# Side-chain changes in a minibinder against bacterial acylphosphatase

Target, a bacterial acylphosphatase: MDREVEEKPVRAHVVAQGRVQGVGFRVFLQSQAIRHGLSGWVRNLPDGRIETEVQGTAVLVDAFIQAVKRGPSLARVQDIEVEWIDPGSQGSSDFIIFTGSG

Starting design, a 79-residue minibinder: MSKEEVEAIKEDLIQLVKDVRKEGKDKKLEKAVLEFIKENLKYPKAMIPKSPAAEKAFEKEAKEFKKALKKLYKEELKK

A model of the two together, with the target as the first chain:
């Protein structure tokens, strides 16, 4: 019997504050998620923040969170809030960008 | 490039122009826009298959998209 741990997925809800809208953050995060096989979504919040949920292995979700802390080159991330939540049944295996003013 | 990627990049460009102008940094605007366009084409490029055919198709699409983004920037300046 292989002792390999089948990694249970983890899911994080992350909100980033700073100069984070109008800087390519959503496409940046989608590229990170796709590269690592992570599912989730990202959107702009009406108050100027970025909100994202991401699901996958703990190591790759943590790498994604580090990418949120760094941001794309034009961003200035001042603070992030991370909440670990239960992995849901997968509604989608992709990482979805939400657009438009909500 | 997906429809959502294109729309998000266009939305972000418009917001960038508005934000830079609102902050009174008009002297930096053209540089910021050119850097935005350059950086935001890196992300979709990184997601394409690594083959000569896919890279060539992406280059053609990216060239057209750059034109569209520059046109969008010029239209936003008129507001």
């Amino acid at each position: 019997m292989d002792r390999e741990v089948e990694e249970k997925p983890v899911r994080a809800h992350v909100v980033a504050q700073g100069r984070v809208q109008g800087v390519g953050f959503r496409v940046f995060l989608q590229s990170q998620a796709i590269r690592h096989g992570l599912s989730g979504w990202v959107r702009n919040l009406p108050d100027g923040r970025i909100e994202t949920e991401v699901q996958g292995t703990a190591v790759l979700v943590d790498a994604f969170i580090q990418a949120v802390k760094r941001g794309p080159s034009l961003a200035r991330v001042q603070d992030i809030e991370v909440e670990w939540i239960d992995p849901g049944s997968q509604g989608s295996s992709d990482f979805i960008i939400f657009t438009g003013s909500g | 490039m997906s429809k959502e990627e294109v729309e998000a990049i266009k939305e972000d460009l418009i917001q960038l122009v508005k934000d830079v102008r609102k902050e009174g940094k008009d002297k930096k605007l053209e540089k910021a826009v050119l850097e935005f366009i350059k950086e935001n084409l890196k992300y979709p490029k990184a997601m394409i298959p690594k083959s000569p055919a896919a890279e060539k198709a992406f280059e053609k699409e990216a060239k057209e998209f750059k034109k569209a983004l520059k046109k969008l920037y010029k239209e936003e300046l008129k507001k």

The site centres on the target's Q21–G24 loop and the helix that follows it, which presents R26, V27, F28, Q30, S31 and I34. It is flanked by R19 and the P72–L74 loop, and by the stretch from I97 to S101. Binder helix 1 runs past the target's T99, R26, V27, G22 and R19, while helix 2 covers the P72–L74 loop and part of the target helix.

All structures and binding effects described here are computed, not measured in a laboratory. Each candidate makes one change to the parent sequence, meaning the best design up to that point, and is compared with it.

## Candidate 1: D12M

In silico, D12M should sharply lower affinity for the target. In the parent sequence, D12 on helix 1 lies against the target's G22, hydrogen-bonds to the backbone of G24 and forms a salt bridge with R26. The methionine variant cannot be placed reliably on the target, so its contacts are unknown. A short carboxylate suits a spot where backbone and an arginine meet, and methionine probably fails because it can replace neither polar interaction. D12 stays.

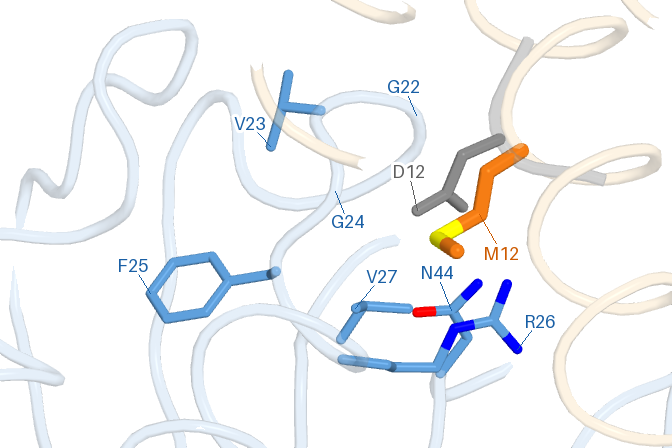
The D12M variant is overlaid on the parent's pose, with the old side chain in gray, the new one in orange and target residues including G22, G24 and R26 in blue. In every panel, a dashed line is a polar contact in that particular model; the description keeps to bonds found in a majority of the models.

## Candidate 2: E35Y

Predicted affinity for the E35Y variant stays about the same. E35, on helix 2, rests against the target's L74. Tyrosine keeps that contact and adds a hydrogen bond to the neighbouring S73. A bond to a surface serine may do little more than replace one to water. The change is not kept.

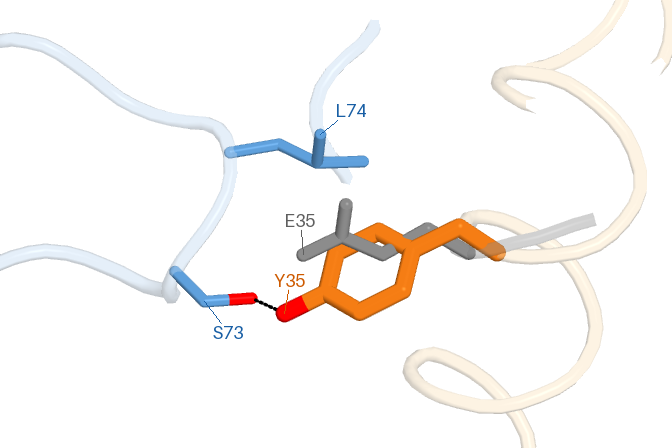
E35Y is shown beside target residues S73 and L74.

## Candidate 3: E5V

In the E5V variant, modelled binding is stronger than in the parent sequence. E5, early in helix 1, only grazes the target's V27, Q30 and I97, whereas valine settles against V27. A small hydrophobic group plausibly suits that nonpolar neighbour better than a carboxylate does. The gain comes even though the backbone of binder A8 loses its hydrogen bond to the target's R26. E5V is carried forward.

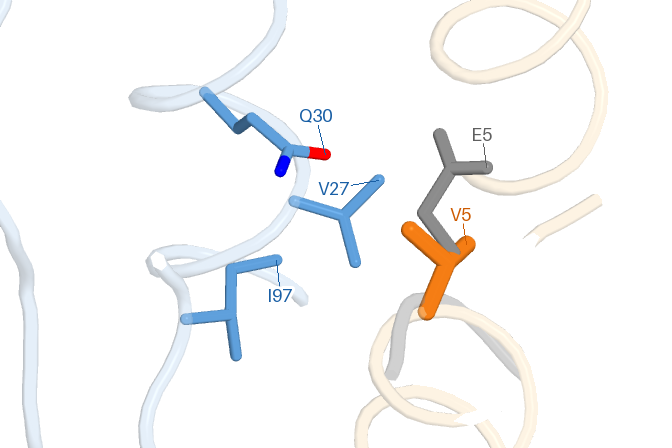
E5V appears with V27, Q30 and I97 of the target.

## Candidate 4: L16I

Relative to the parent sequence, L16I greatly reduces predicted binding. L16, on helix 1, is in marginal contact with the target's G22 and L74, and isoleucine sits more closely on G22. Elsewhere, binder A8 regains its backbone bond to R26 and binder E39 meets L74, but binder I9 comes away from V27. Branching next to the backbone may shift how the helix lies on the target, although the contacts do not account for so large a drop. Leucine is retained.

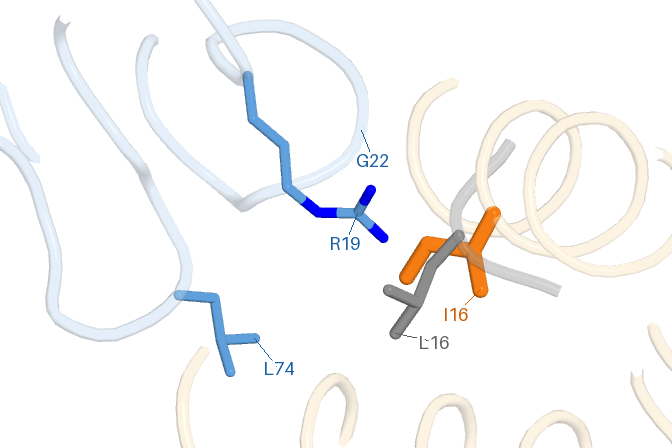
L16I is drawn with target residues R19, G22 and L74.

## Candidate 5: E39L

If the binder takes on E39L, its complex is expected to form about as readily. In the current parent sequence, E39 on helix 2 only brushes the target's S73. Leucine leans on L74 instead, but this nonpolar contact brings no clear benefit, and the change is set aside.

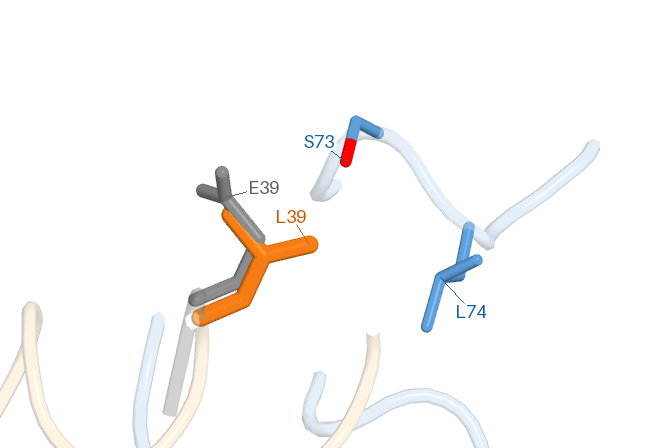
E39L is seen next to the target's S73 and L74.

## Candidate 6: L16G

L16G is predicted to disfavor complex formation. Glycine stays faintly in touch with the target's G22 and gives up leucine's light contact with L74. Since so little interface is lost, the cost may lie within the binder, where glycine tends to loosen a helix and leaves a side chain's space unfilled. The parent sequence stands.

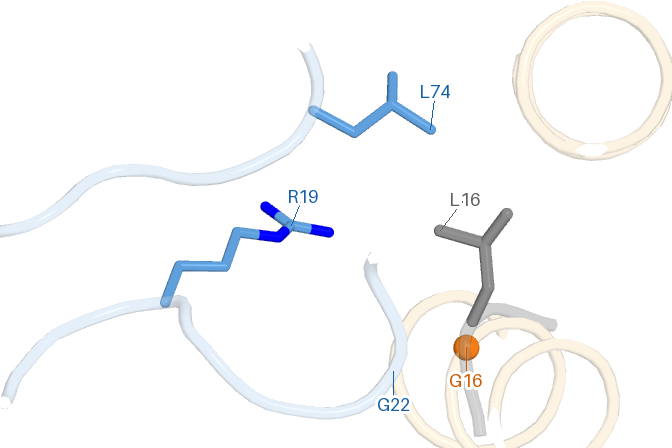
L16G is shown near R19, G22 and L74 of the target.

## Candidate 7: E4K

In silico, E4K should not appreciably alter affinity. E4 sits near the start of helix 1, just within reach of the target's I97 and T99. Lysine makes a hydrogen bond to T99, but a bond from a flexible side chain at the rim is probably worth little. The change is not adopted.

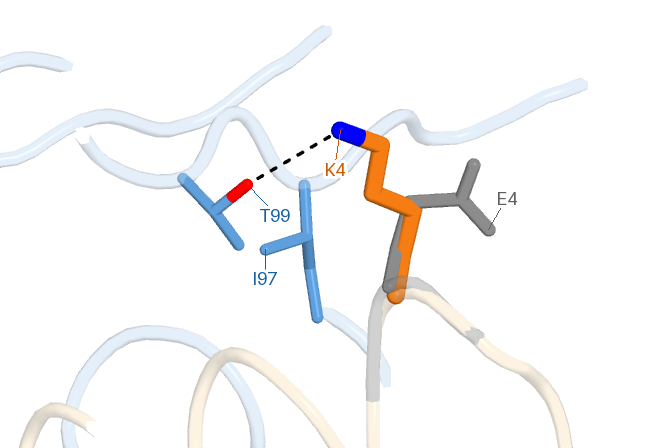
E4K appears alongside target residues I97 and T99.

## Candidate 8: E11M

Predicted affinity for the E11M variant goes down. E11, on helix 1, forms a salt bridge with the target's R26, lies against T99 and hydrogen-bonds to the backbone of G100. Methionine keeps only glancing contact with R26 and T99. The polar interactions disappear, but this candidate alone cannot separate their loss from a cost peculiar to methionine. E11 stays.

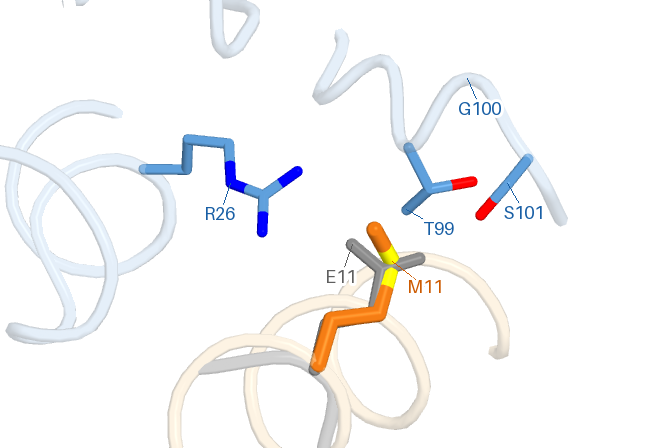
E11M is drawn with the target's R26, T99, G100 and S101.

## Candidate 9: V20Y

In the V20Y variant, computed binding is stronger than in the parent sequence. V20, late in helix 1, has no consistent contact with the target, while tyrosine just reaches R19 and L74. Meanwhile, binder V5 loses its packing against V27, and binder M47 its packing against S31. These contacts do not explain the gain, though the larger ring may help cover the edge of the site. V20Y joins E5V in the parent sequence.

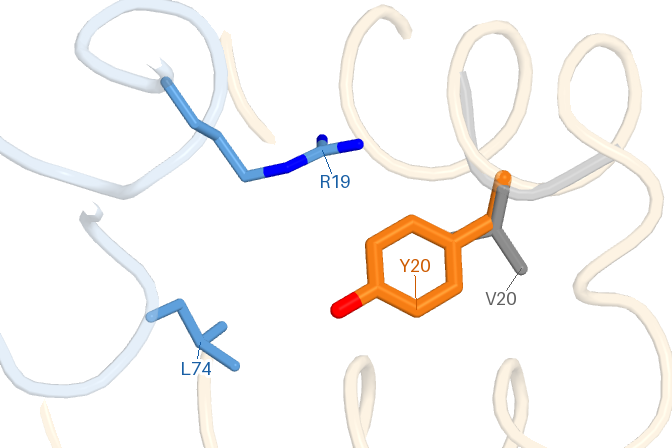
V20Y is shown with target residues R19 and L74.

## Candidate 10: I9W

The predicted effect of I9W is a large reduction in binding. Both isoleucine and tryptophan at this helix 1 position rest on the target's V27. Nearby, binder V5 returns to V27 and binder A8 regains its backbone bond to R26. On helix 2, however, E39 loses a hydrogen bond to the backbone of target S73, and Y43 parts from target S31. The bulky indole may be disturbing how the two helices sit together on the target. I9 is retained.

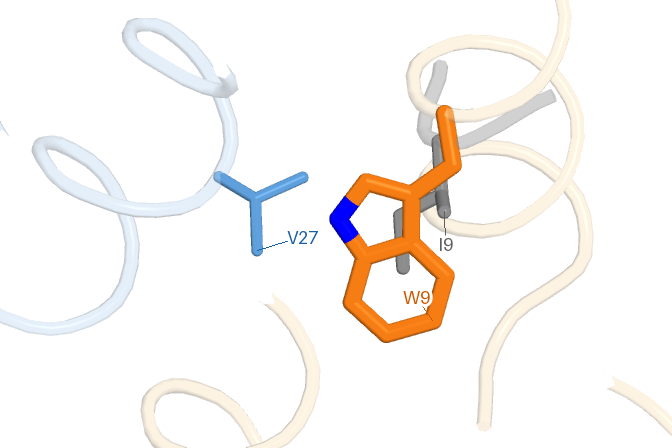
I9W is seen beside the target's V27.

## Candidate 11: Y43F

With Y43F, the complex is expected to form as readily as before. In this parent sequence, Y43 on helix 2 lies against the target's V27, F28 and S31. Phenylalanine keeps V27 and F28 and exchanges S31 for P72, while binder V5 and P44 close onto V27. The hydroxyl appears dispensable on this largely nonpolar patch, but removing it offers no advantage, so tyrosine stays.

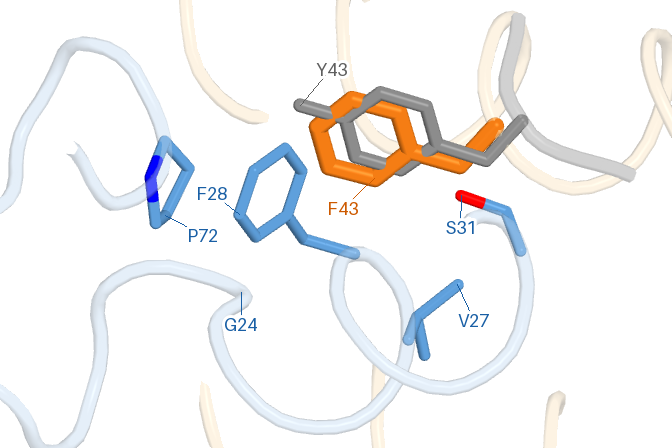
Y43F appears among target residues including V27, F28, S31 and P72.

## Candidate 12: E11L

E11L is predicted to leave complex formation essentially unaffected. Leucine gives up the salt bridge to the target's R26 and the bond to G100, and only skims R26 and T99. Elsewhere, binder V5 and P44 gain contact with V27, and binder M47 with S31, which may compensate. Methionine loses the same interactions and fares worse, but in a parent lacking Y20, so either side chain or background could account for the difference. E11L is not kept.

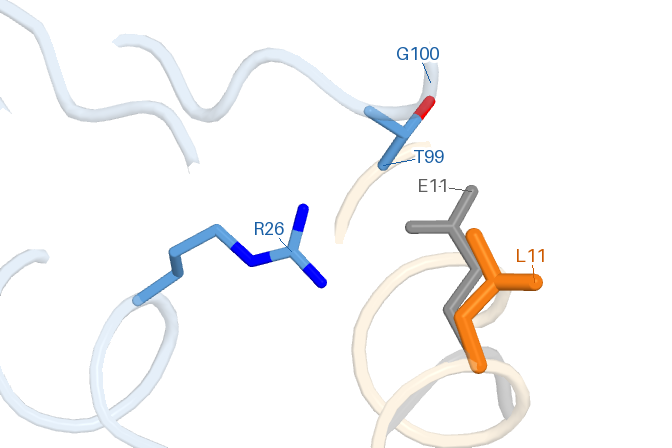
E11L is drawn near R26, T99 and G100 of the target.

## Candidate 13: E11D

In silico, E11D should leave affinity about where it is. Aspartate keeps the charge but is shorter, and glutamate's contacts dwindle to a slight touch on the target's R26. Binder V5 again gains contact with V27. Together with E11L, this suggests that the E11 salt bridge is not essential in this parent sequence, which remains unchanged.

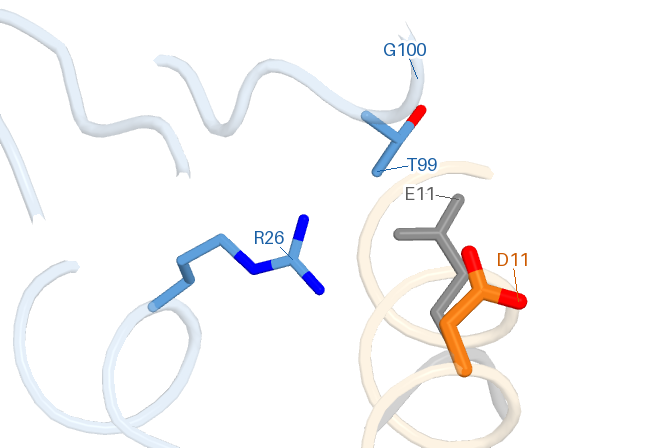
E11D is shown with the target's R26, T99 and G100.

## Candidate 14: P44A

Predicted affinity for the P44A variant goes up. At this helix 2 position, proline and alanine alike make only slight contact with the target's V27, so the differences lie elsewhere. Binder V5, Y43 and M47 gain packing against the target's V27, P72 and Q30, respectively. Binder E39 loses its hydrogen bonds to S73, and Y43 leaves S31. Replacing a rigid proline with helix-friendly alanine may let helix 2 settle more comfortably. P44A is carried forward with E5V and V20Y.

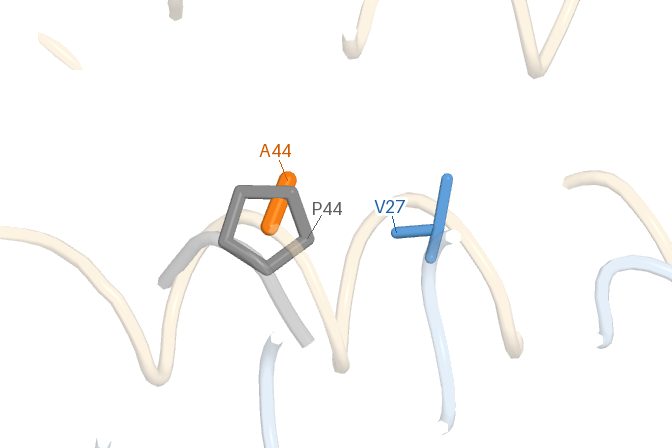
P44A appears next to target residue V27.

## Candidate 15: A32I

In the A32I variant, modelled binding is about as strong as in the parent sequence. A32, on helix 2, hardly reaches the target's L74. Isoleucine closes the gap, and binder D12 gains a hydrogen bond to the backbone of G22. As with E39L, more contact with L74 yields no clear return, and alanine stays.

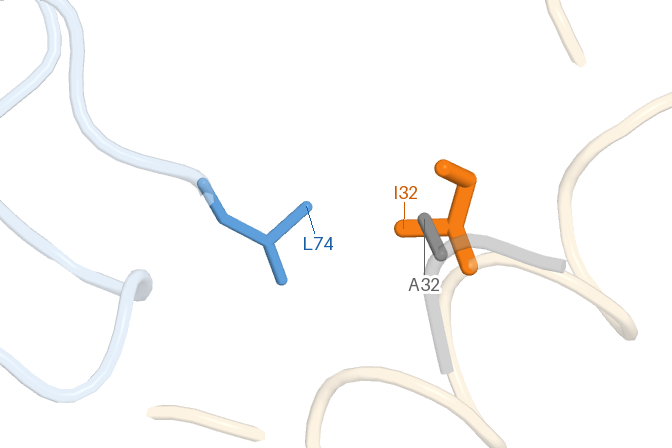
A32I is seen with the target's L74.

## Candidate 16: A8Q

Relative to the parent sequence, A8Q reduces predicted binding. A8, on helix 1, lightly touches the target's R26, V27, I97 and T99. Glutamine hydrogen-bonds to R26 and presses against I97, and binder E39 regains a bond to S73. However, binder E7 and E11 lose their packing on T99, and binder I9 its packing on V27. The longer side chain seems to win its contacts at its neighbours' expense. A8 is retained.

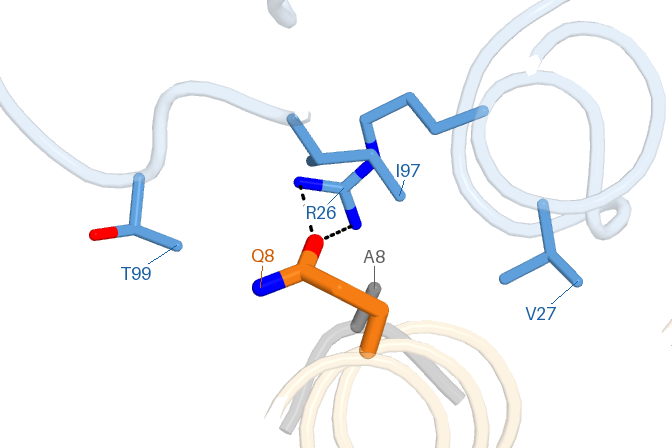
A8Q is drawn among target residues R26, V27, I97 and T99.

## Candidate 17: L16H

If the binder takes on L16H, its complex is expected to form about as readily. Where leucine grazes the target's G22 and L74, histidine hydrogen-bonds to the G22 backbone. Binder E39 and Y43 gain bonds to target S73 as binder E35 loses one. Histidine and leucine both offer bulk without branching next to the backbone, which may distinguish them from glycine and isoleucine, although those belong to an earlier parent. The change is not adopted.

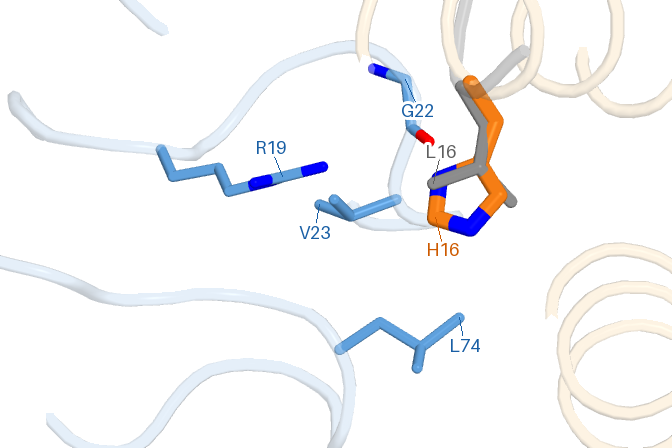
L16H is shown beside the target's R19, G22, V23 and L74.

## Candidate 18: E7L

E7L is predicted to have little effect on complex formation. E7, on helix 1, both rests against the target's T99 and hydrogen-bonds to it. Leucine keeps only the packing, which suggests, as E4K does, that a hydrogen bond to T99 counts for little. The parent sequence stands.

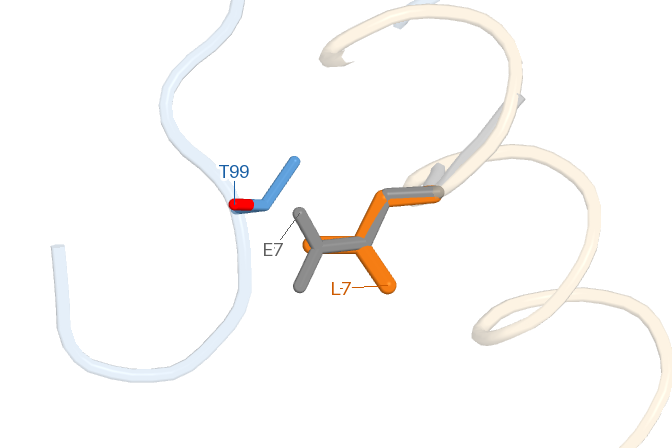
E7L appears with target residue T99.

## Candidate 19: Y43H

In silico, Y43H should not noticeably alter affinity. Tyrosine now spans the target's V27, F28 and P72, whereas the smaller histidine holds only F28. Binder E39 moves onto P72 and bonds to the S73 backbone, and binder L16 closes onto L74, perhaps making up the difference. Y43 stays.

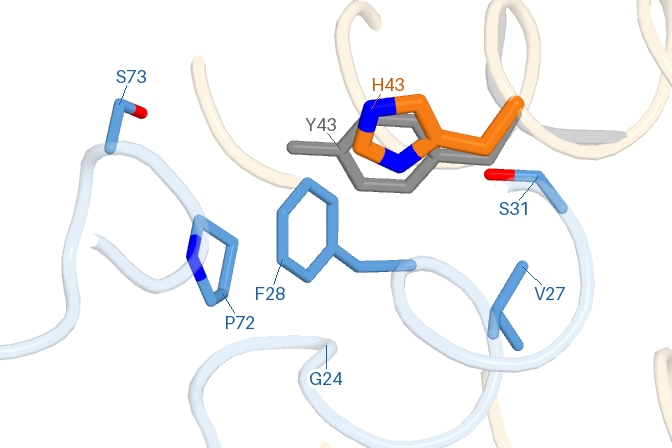
Y43H is drawn with target residues including V27, F28, P72 and S73.

## The resulting design: E5V, V20Y and P44A

The best design overall carries these three changes, and its predicted binding is far better than that of the starting design, with a confidently modelled interface.

Final sequence: MSKEVVEAIKEDLIQLVKDYRKEGKDKKLEKAVLEFIKENLKYAKAMIPKSPAAEKAFEKEAKEFKKALKKLYKEELKK

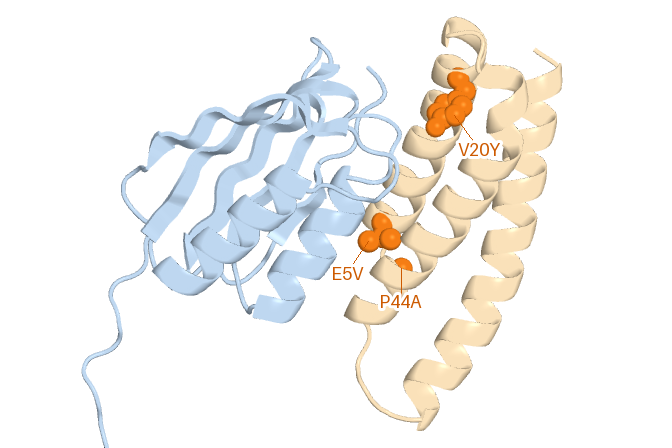
The whole final complex is shown with the target in pale blue, the binder in pale orange and the side chains of V5, Y20 and A44 as orange spheres.

## What the target wants from a binder

The predictions favor a polar anchor with closely fitting nonpolar contacts around it. The anchor appears to be binder D12, whose carboxylate meets the target's G24 backbone and R26. Binder E11 also pairs with R26 but is more forgiving: leucine and aspartate are tolerated, although methionine is a setback in an earlier parent. Near the target's V27, the preference is for modest nonpolar side chains, with valine at binder position 5, alanine at 8 and isoleucine at 9.

On helix 2, F36 covers the target's V23 and L74, and M47 covers Q30, S31 and I34. These contacts, like the salt bridge from binder E23 to target R19, are untested by any change, as is the possible repulsion between binder K25 and R19. Position 43 accepts each ring tried against the target's F28. The predictions also favor tyrosine at 20 and alanine over proline at 44, although neither makes much direct contact.

The predictions argue against methionine at 12, tryptophan at 9, glutamine at 8, and isoleucine or glycine at 16. They give little reward for extra hydrogen bonds to the target's S73 or T99, or for extra packing on L74 from helix 2. A new contact is best judged together with what it does to the rest of the interface.